# Fitting a minibinder to Peptidase M1

Let's begin with a phenylalanine, its ring exposed on a helix among leucines and lysines. It belongs to our target, Peptidase M1 from Flavobacteriaceae, and we approach it with an 86-residue minibinder. Every structure and every change in binding we discuss is a prediction, with no measurement behind it.

Here is the target: MTTNQKKIKFYKKKRFKIILIIIGDENLKQTLKTYFNEWAFKHPTPNSIIRCAEKVSDLELEWYLVDFAQTTNTIDYGVKSIEDKTVTLERIGLMPMPIDLTVTYTDGSTEDFYIPLQMMRGEKPTKATQIKDWAWAYPTYTFTTKKSVKNVQIDPKELMADINKENNSK

And here is the starting binder: SLSPEEREERRIDRIEELDDLSDGALEIFDMVREYFEPEDIPPEMKEGIRRQKRHVRRLWREQRRLMRQSGVPLPPLEESERRLNR

Computed backbone of the complex, before any changes:
């Protein structure tokens, strides 16, 4: 089995959780409704659910289809540093993703953040605090908070299929 | 003008392709069960689900035919139906 075949098998089982991160819950539900009403017999390819998701969400998702099929890239994001109110993240793997994360402040309160992926050319609907998108060209991403940070947890719902969960928090 | 070996390779490739297509459909059915309460599924969506299940059965019939031709053990039909109607 080739390295690309191993990657495909690993991410095949995680495909729907990854789609949920990318487009959000409401868009996923609408995608399923639209798929079964309009697409199931017209476009019976492995990619048809993603094409339906593009139309429903108005997001650019070609990058996901390319990375899944044409590369050996894996998903690996980490918390690089926390310095009072400044958080730095790093993309260690080469497969890009939008990022959900939770910050726990020194006062015990929490805040959820959403970092869009720039190549999506848009954002999923979310209740999280949205901050500036992350461009693929930059291997690190820095943002500031209003309160002193105690802990950062990337992917708190464990949907992203990150290959190294130890670095997802600091 | 395919050799017997090349014909066998194409059969095995098609068996794998059919497995990927059917597994993809089963995963989509799992998403429906996870994200919709049964009473919230619109009638037209239920009809689409039924049509897609018939399509999966057609894929499995072709796959089983090819598996017989290649001497590959056939999964029990009861197991396949259980997976479809989970």
């Amino acid at each position: 089995m080739t390295t690309n075949q191993k990657k495909i098998k690993f991410y095949k089982k995680k495909r729907f959780k990854i789609i949920l991160i990318i487009i959000g819950d409401e868009n996923l539900k609408q995608t399923l409704k639209t798929y079964f009403n309009e697409w199931a017999f017209k476009h019976p390819t492995p990619n048809s659910i993603i094409r339906c998701a593009e139309k429903v969400s108005d997001l650019e998702l070609e990058w996901y289809l390319v990375d899944f099929a044409q590369t050996t890239n894996t998903i690996d994001y980490g918390v690089k540093s926390i310095e009072d109110k400044t958080v730095t993240l790093e993309r260690i793997g080469l497969m890009p993703m939008p990022i959900d994360l939770t910050v726990t402040y020194t006062d015990g309160s929490t805040e959820d953040f959403y970092i869009p992926l720039q190549m999506m050319r848009g954002e999923k609907p979310t209740k999280a605090t949205q901050i500036k998108d992350w461009a693929w060209a930059y291997p690190t991403y820095t943002f500031t908070t209003k309160k002193s940070v105690k802990n950062v947890q990337i992917d708190p719902k464990e949907l992203m299929a990150d290959i190294n969960k130890e670095n997802n928090s600091k | 003008s395919l050799s017997p070996e090349e014909r066998e390779e194409r059969r095995i490739d098609r068996i794998e392709e059919l497995d990927d297509l059917s597994d993809g459909a089963l995963e989509i059915f799992d998403m429906v069960r996870e994200y919709f309460e049964p009473e919230d599924i619109p009638p037209e969506m239920k009809e689409g689900i039924r049509r897609q299940k018939r399509h999966v059965r057609r894929l499995w019939r072709e796959q089983r035919r090819l598996m017989r031709q290649s001497g590959v053990p056939l999964p029990p039909l009861e197991e396949s139906e259980r997976r479809l109607n989970r």

That phenylalanine is target F36, and the binder's first two helices lie across it and its neighbors. Each candidate makes replacements in the binder, and we compare it with the parent sequence, the best design up to that point.

## 1. V32->I

V32->I, in helix 1, is predicted to bind more weakly. Either side chain touches target F36, but binder Y35 now loses target L20. Perhaps the extra methyl group nudges a snug fit out of place.

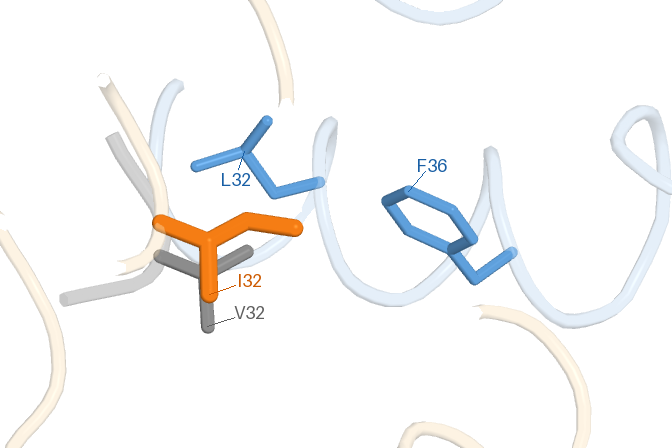
V32->I beside target L32 and F36, with the old side chain gray, the new one orange and target residues blue. Here and below, any dashes link polar atoms that lie close in one sampled model; the text follows the consensus of the predictions, so the two can differ.

## 2. F36->E

F36->E, in the loop after helix 1, brings a large predicted loss. The binder's ring lay against target K29, L32 and K33; with glutamate, the complex cannot be modelled reliably. Those lysines probably offer their greasy stems here, more than their charges.

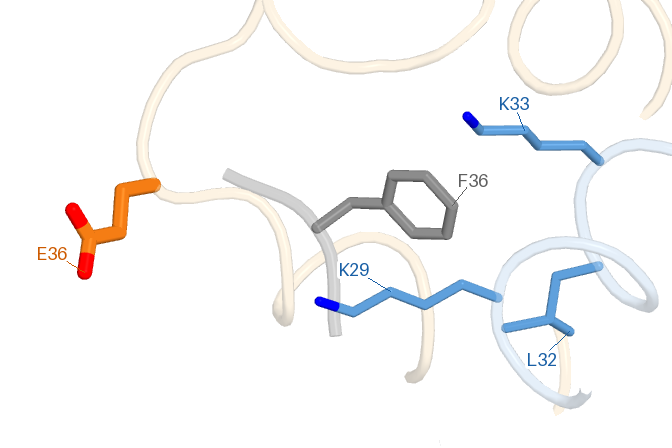
F36->E, laid onto the earlier pose, with target K29, L32 and K33.

## 3. E44->R

With E44->R in helix 2, we get a predicted gain and a new parent sequence. Glutamate grazed target N37, and arginine only brushes N37 and F36, which explains little. Elsewhere, binder H55 gains a hydrogen bond to target H43.

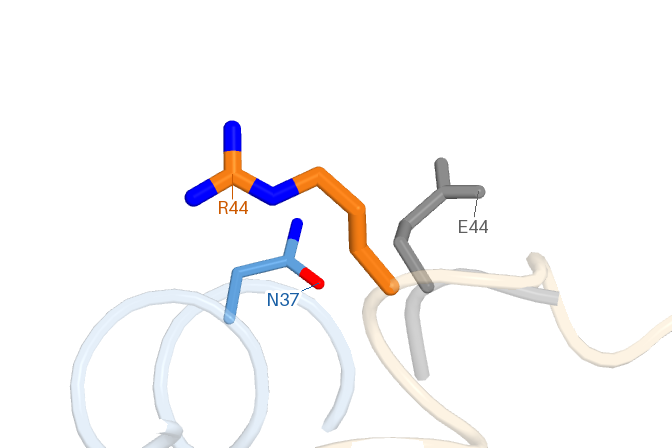
E44->R beside target N37.

## 4. F29->W, Y35->F, F36->H, R51->H

Together, F29->W, Y35->F, F36->H and R51->H give a predicted loss. Binder W29 gives up target F36, F35 loses target L20, and H51, in helix 2, keeps target F41 but drops A40. The more polar H36 finds no lasting partner. Any of these could contribute.

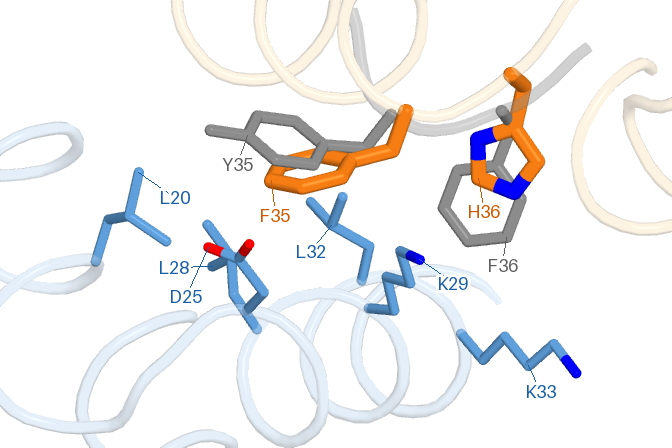
Y35->F and F36->H near target L20, L28, K29, L32 and K33.

## 5. R44->Y

R44->Y leaves predicted binding essentially unchanged, so arginine stays. Tyrosine rests more fully on target F36 and N37, but binder F29 and V32 lose that same F36. The ring may simply trade one contact for others.

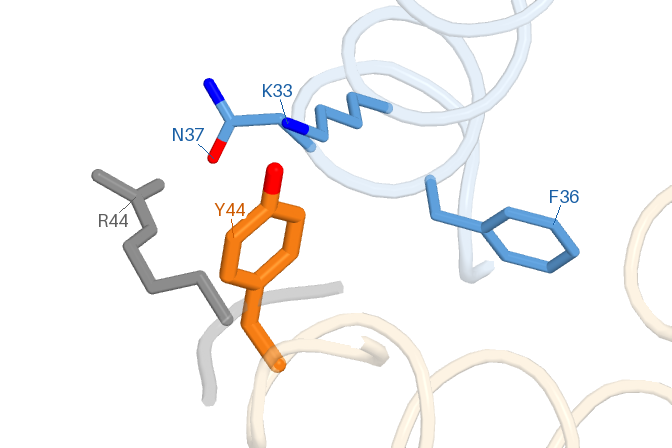
R44->Y with target K33, F36 and N37.

## 6. D20->N

D20->N, in helix 1, makes no real difference to predicted binding, and we keep aspartate. Its salt bridge to target K12 fades to a glancing touch with asparagine. Exposed ion pairs compete with water, which may explain how little this one matters.

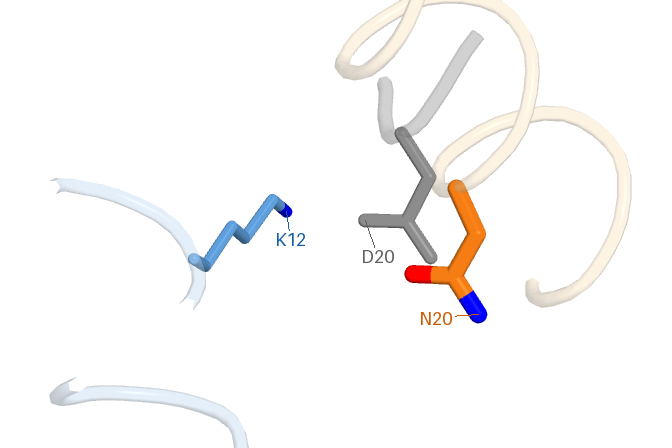
D20->N beside target K12.

## 7. E27->L, F29->A, M31->Y

Combining E27->L, F29->A and M31->Y in helix 1 produces a large predicted loss. Leucine forfeits the salt bridge to target R15, and alanine cannot reach target F36. Tyrosine keeps target F16 but loses L28 and L32. Binder R44 gains a hydrogen bond to target N37, yet the thinner nonpolar packing probably outweighs it.

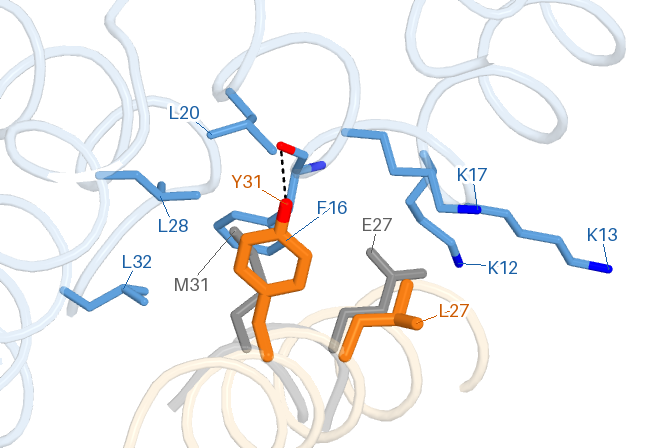
M31->Y and E27->L near target K12, F16, L28 and L32.

## 8. M31->L, Y35->K, K46->A, L59->Q

The candidate with M31->L, Y35->K, K46->A and L59->Q is predicted to bind more tightly, and becomes the parent sequence. Binder L31 shifts from target F16 and L28 toward K17, keeping L32. Binder K35 gives up target L20, but lays its stem along L28, K29 and L32 and forms a salt bridge with D25. The helix 2 positions, 46 and 59, have no lasting contact before or after. Lysine's double role is an attractive explanation, though nothing isolates it.

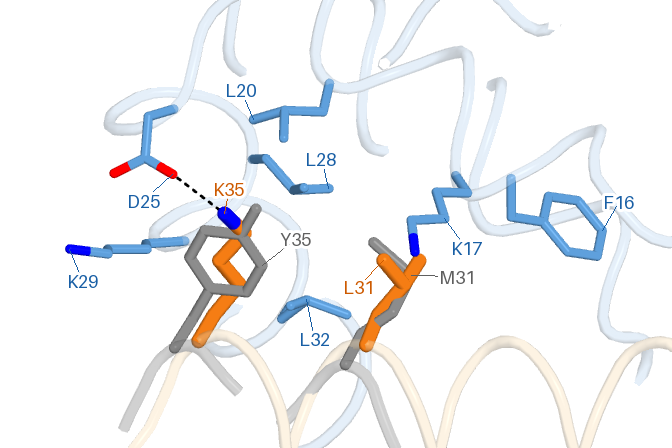
Y35->K and M31->L near target K17, D25, L28, K29 and L32.

## 9. L31->W, V32->S, R44->L, M45->Y

L31->W, V32->S, R44->L and M45->Y result in a large predicted loss, with no dependable arrangement of the complex. Binder L31, V32 and helix 2's M45 all met target L32, while R44 met target N37. Bulky rings and a polar serine plausibly spoil that close hydrophobic fit.

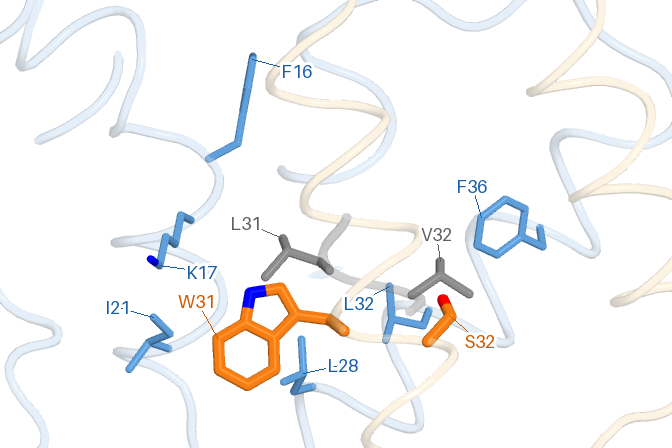
L31->W and V32->S near target K17, L32 and F36.

## 10. G24->L, F29->Y, L31->M, I49->W

G24->L, F29->Y, L31->M and I49->W yield a predicted loss. In helix 1, leucine settles on target R15, F16 and P46, which glycine only skimmed. Methionine trades target K17 for F16 and L28, and tyrosine loses target F36. In helix 2, tryptophan still meets that ring. These mixed changes point to no single cause.

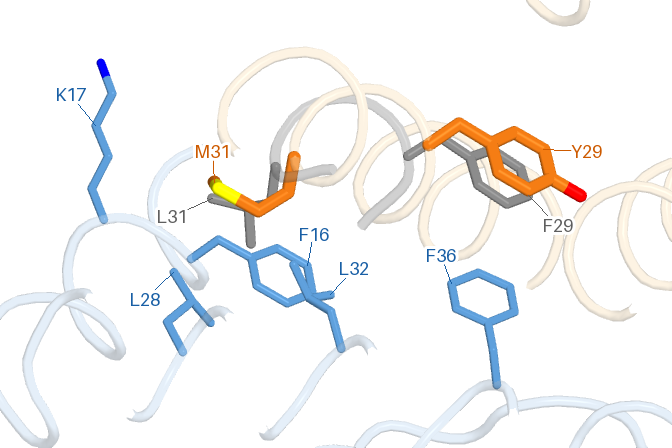
L31->M and F29->Y near target F16, K17, L32 and F36.

## 11. G48->M, I49->N, R51->M

For G48->M, I49->N and R51->M, all in helix 2, the predicted loss is large and the binder's placement uncertain. Binder G48 sat near target F36 and F41, with I49 against the former and R51 against the latter. Methionine may crowd glycine's space, and asparagine is a poor hydrophobic partner.

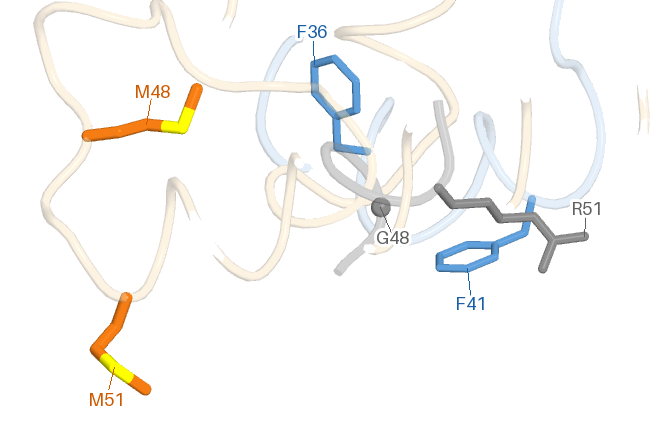
G48->M and R51->M, laid onto the earlier pose, with target F36 and F41.

## 12. G24->Y, E27->I, D30->E

G24->Y, E27->I and D30->E, along helix 1, deliver a predicted gain, and the parent sequence takes them all. Tyrosine covers target K13, F16 and P46, where glycine offered almost nothing. Isoleucine exchanges hydrogen bonds to the backbone of target R15, F16 and K17 for packing against K13, F16 and K17. The longer E30 reaches a salt bridge with target K17, while binder D20 and D23 pair with target K9 and K13. Added nonpolar cover and charge pairing may share the credit.

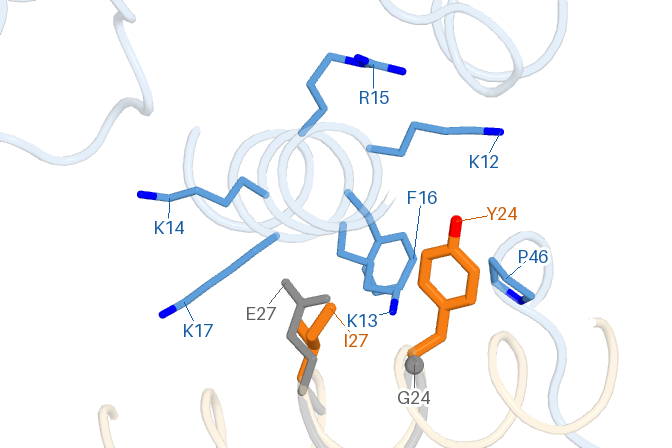
E27->I and G24->Y near target K13, F16, K17 and P46.

## 13. L31->G

L31->G alone causes a large predicted loss. Leucine nestled among target K17, L20, I21 and L32; glycine merely grazes F16 and L32. Binder E30 and E34 also lose their salt bridges to target K17. Glycine likely leaves a cavity and loosens the helix too.

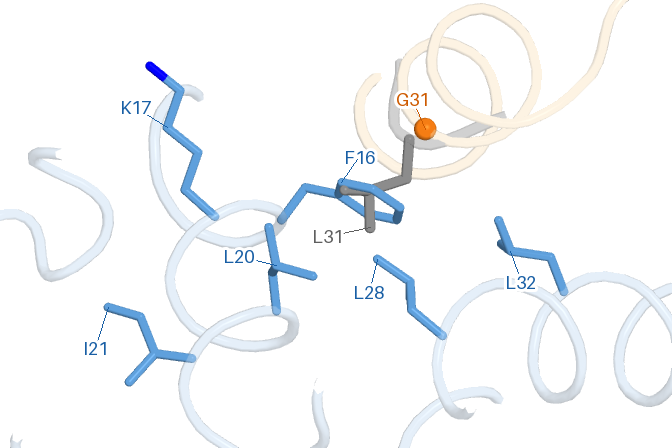
L31->G among target K17, L20, I21 and L32.

## 14. L21->V, D23->P, M45->R, Q52->E

With L21->V, D23->P, M45->R and Q52->E, we see a large predicted loss and no trustworthy model of the complex. Binder L21 had no lasting partner, but D23 paired with target K13, and proline can kink helix 1. In helix 2, M45 and Q52 both touched target F36, where new charges are probably unwelcome.

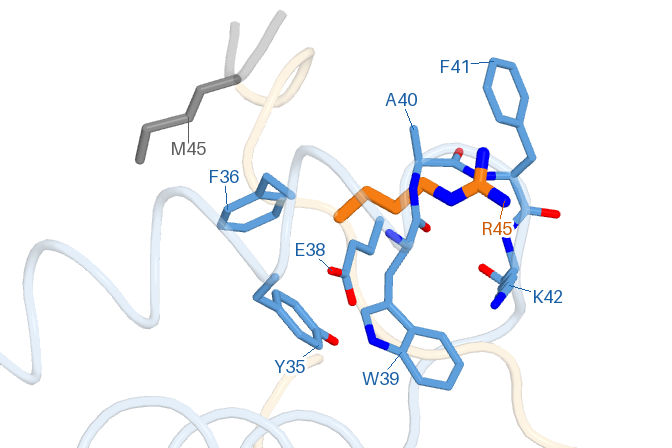
M45->R, laid onto the earlier pose, near target Y35, F36 and F41.

## 15. L21->A, Y24->E, L31->K, H55->Y

The candidate carrying L21->A, Y24->E, L31->K and H55->Y is predicted to bind far more weakly. Position 21 stays out of contact. Glutamate leaves target F16 and P46 for a salt bridge with R15, and lysine abandons leucine's pocket, touching only target F16. In helix 2, tyrosine loses the hydrogen bond to target H43. Charge seems a poor substitute for the lost packing.

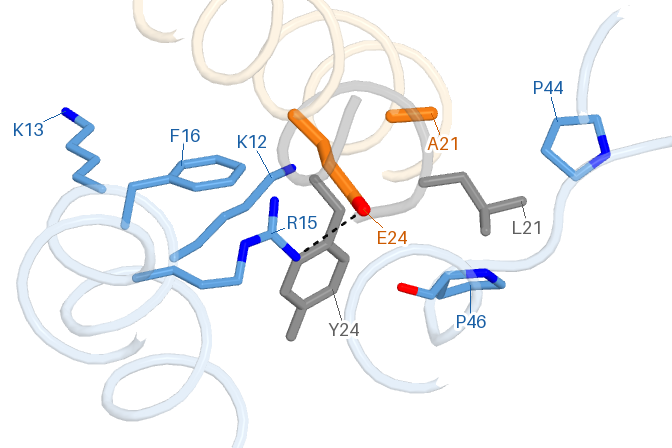
Y24->E and L21->A near target K12, R15, F16 and P46.

## 16. Y24->G, I27->E, L31->M, S80->N

Y24->G, I27->E, L31->M and S80->N amount to a predicted loss. Glycine uncovers target F16 and P46, glutamate regains its backbone hydrogen bonds, and both lose target K13. Methionine swaps target I21 for F16, while position 80, in helix 3, remains out of contact. This fits the idea that Y24 and I27 help, though methionine clouds the comparison.

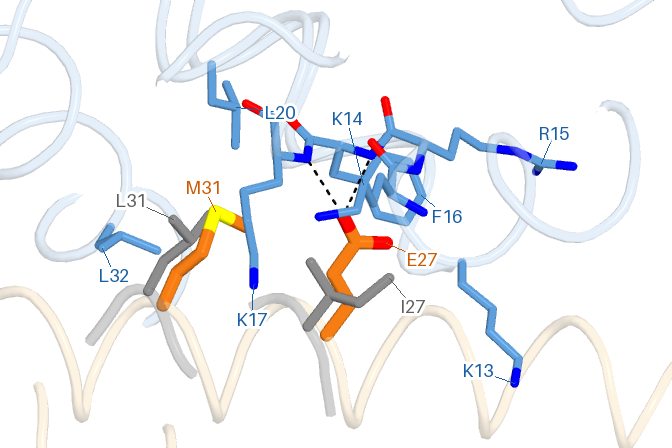
I27->E and L31->M near target K13, F16, K17 and L20.

## 17. D23->I, Y24->W, L31->Y, V32->L

D23->I, Y24->W, L31->Y and V32->L lead to a large predicted loss. Isoleucine touches target K9, K13 and F16 but sacrifices a salt bridge, and tryptophan trades target K13 for I49. Tyrosine hydrogen-bonds to the backbone of target K17 while leaving L20, I21 and L32; binder L32 retains only target F36. Binder I28 also loses target F16 and Y35, suggesting that the extra bulk pries the helix away.

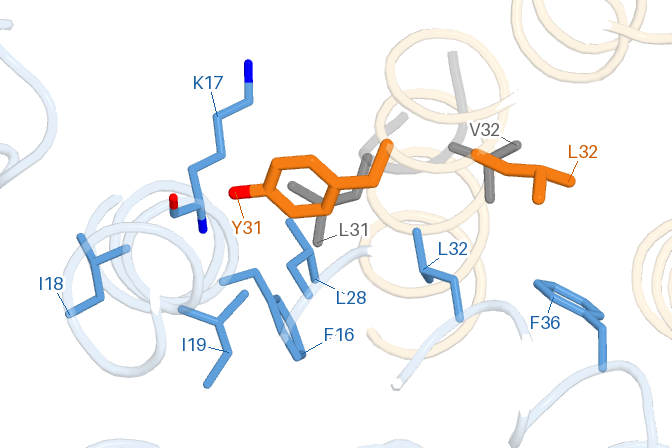
L31->Y and V32->L near target K17, I19, L28, L32 and F36.

## What this target wants

The best design is candidate 12, a large predicted gain over the start, with a confidently modelled interface.

Its sequence is: SLSPEEREERRIDRIEELDDLSDYALIIFELVREKFEPEDIPPRMAEGIRRQKRHVRRQWREQRRLMRQSGVPLPPLEESERRLNR

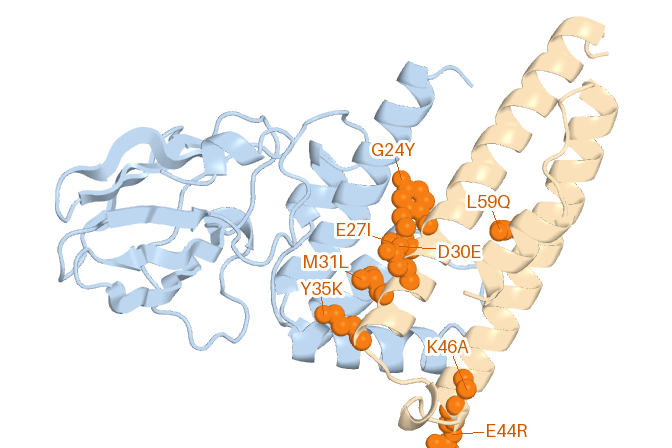
The final complex, with the target pale blue, the binder pale orange and side chains that differ from the start as orange spheres.

The predictions favor a close-fitting hydrophobic center. Single replacements make the clearest case: leucine at binder position 31 for the pocket by target L20 and I21, compact valine at 32, and phenylalanine at 36 against target L32 and the neighboring lysine stems. Binder I28, F29, M45 and I49 surround target F36, while an aromatic at 24 and an aliphatic at 27 cover target F16, though support for these comes from contacts and grouped changes.

Around the rim, the models favor complementary charges: binder D23 for target K13, E30 and E34 for target K17, and K35 for target D25. Positions 20 and 44 allow some latitude. Avoid emptying position 31 or putting glutamate at 36, and be wary of extra bulk at 31 and 32 or new charges in the hydrophobic center.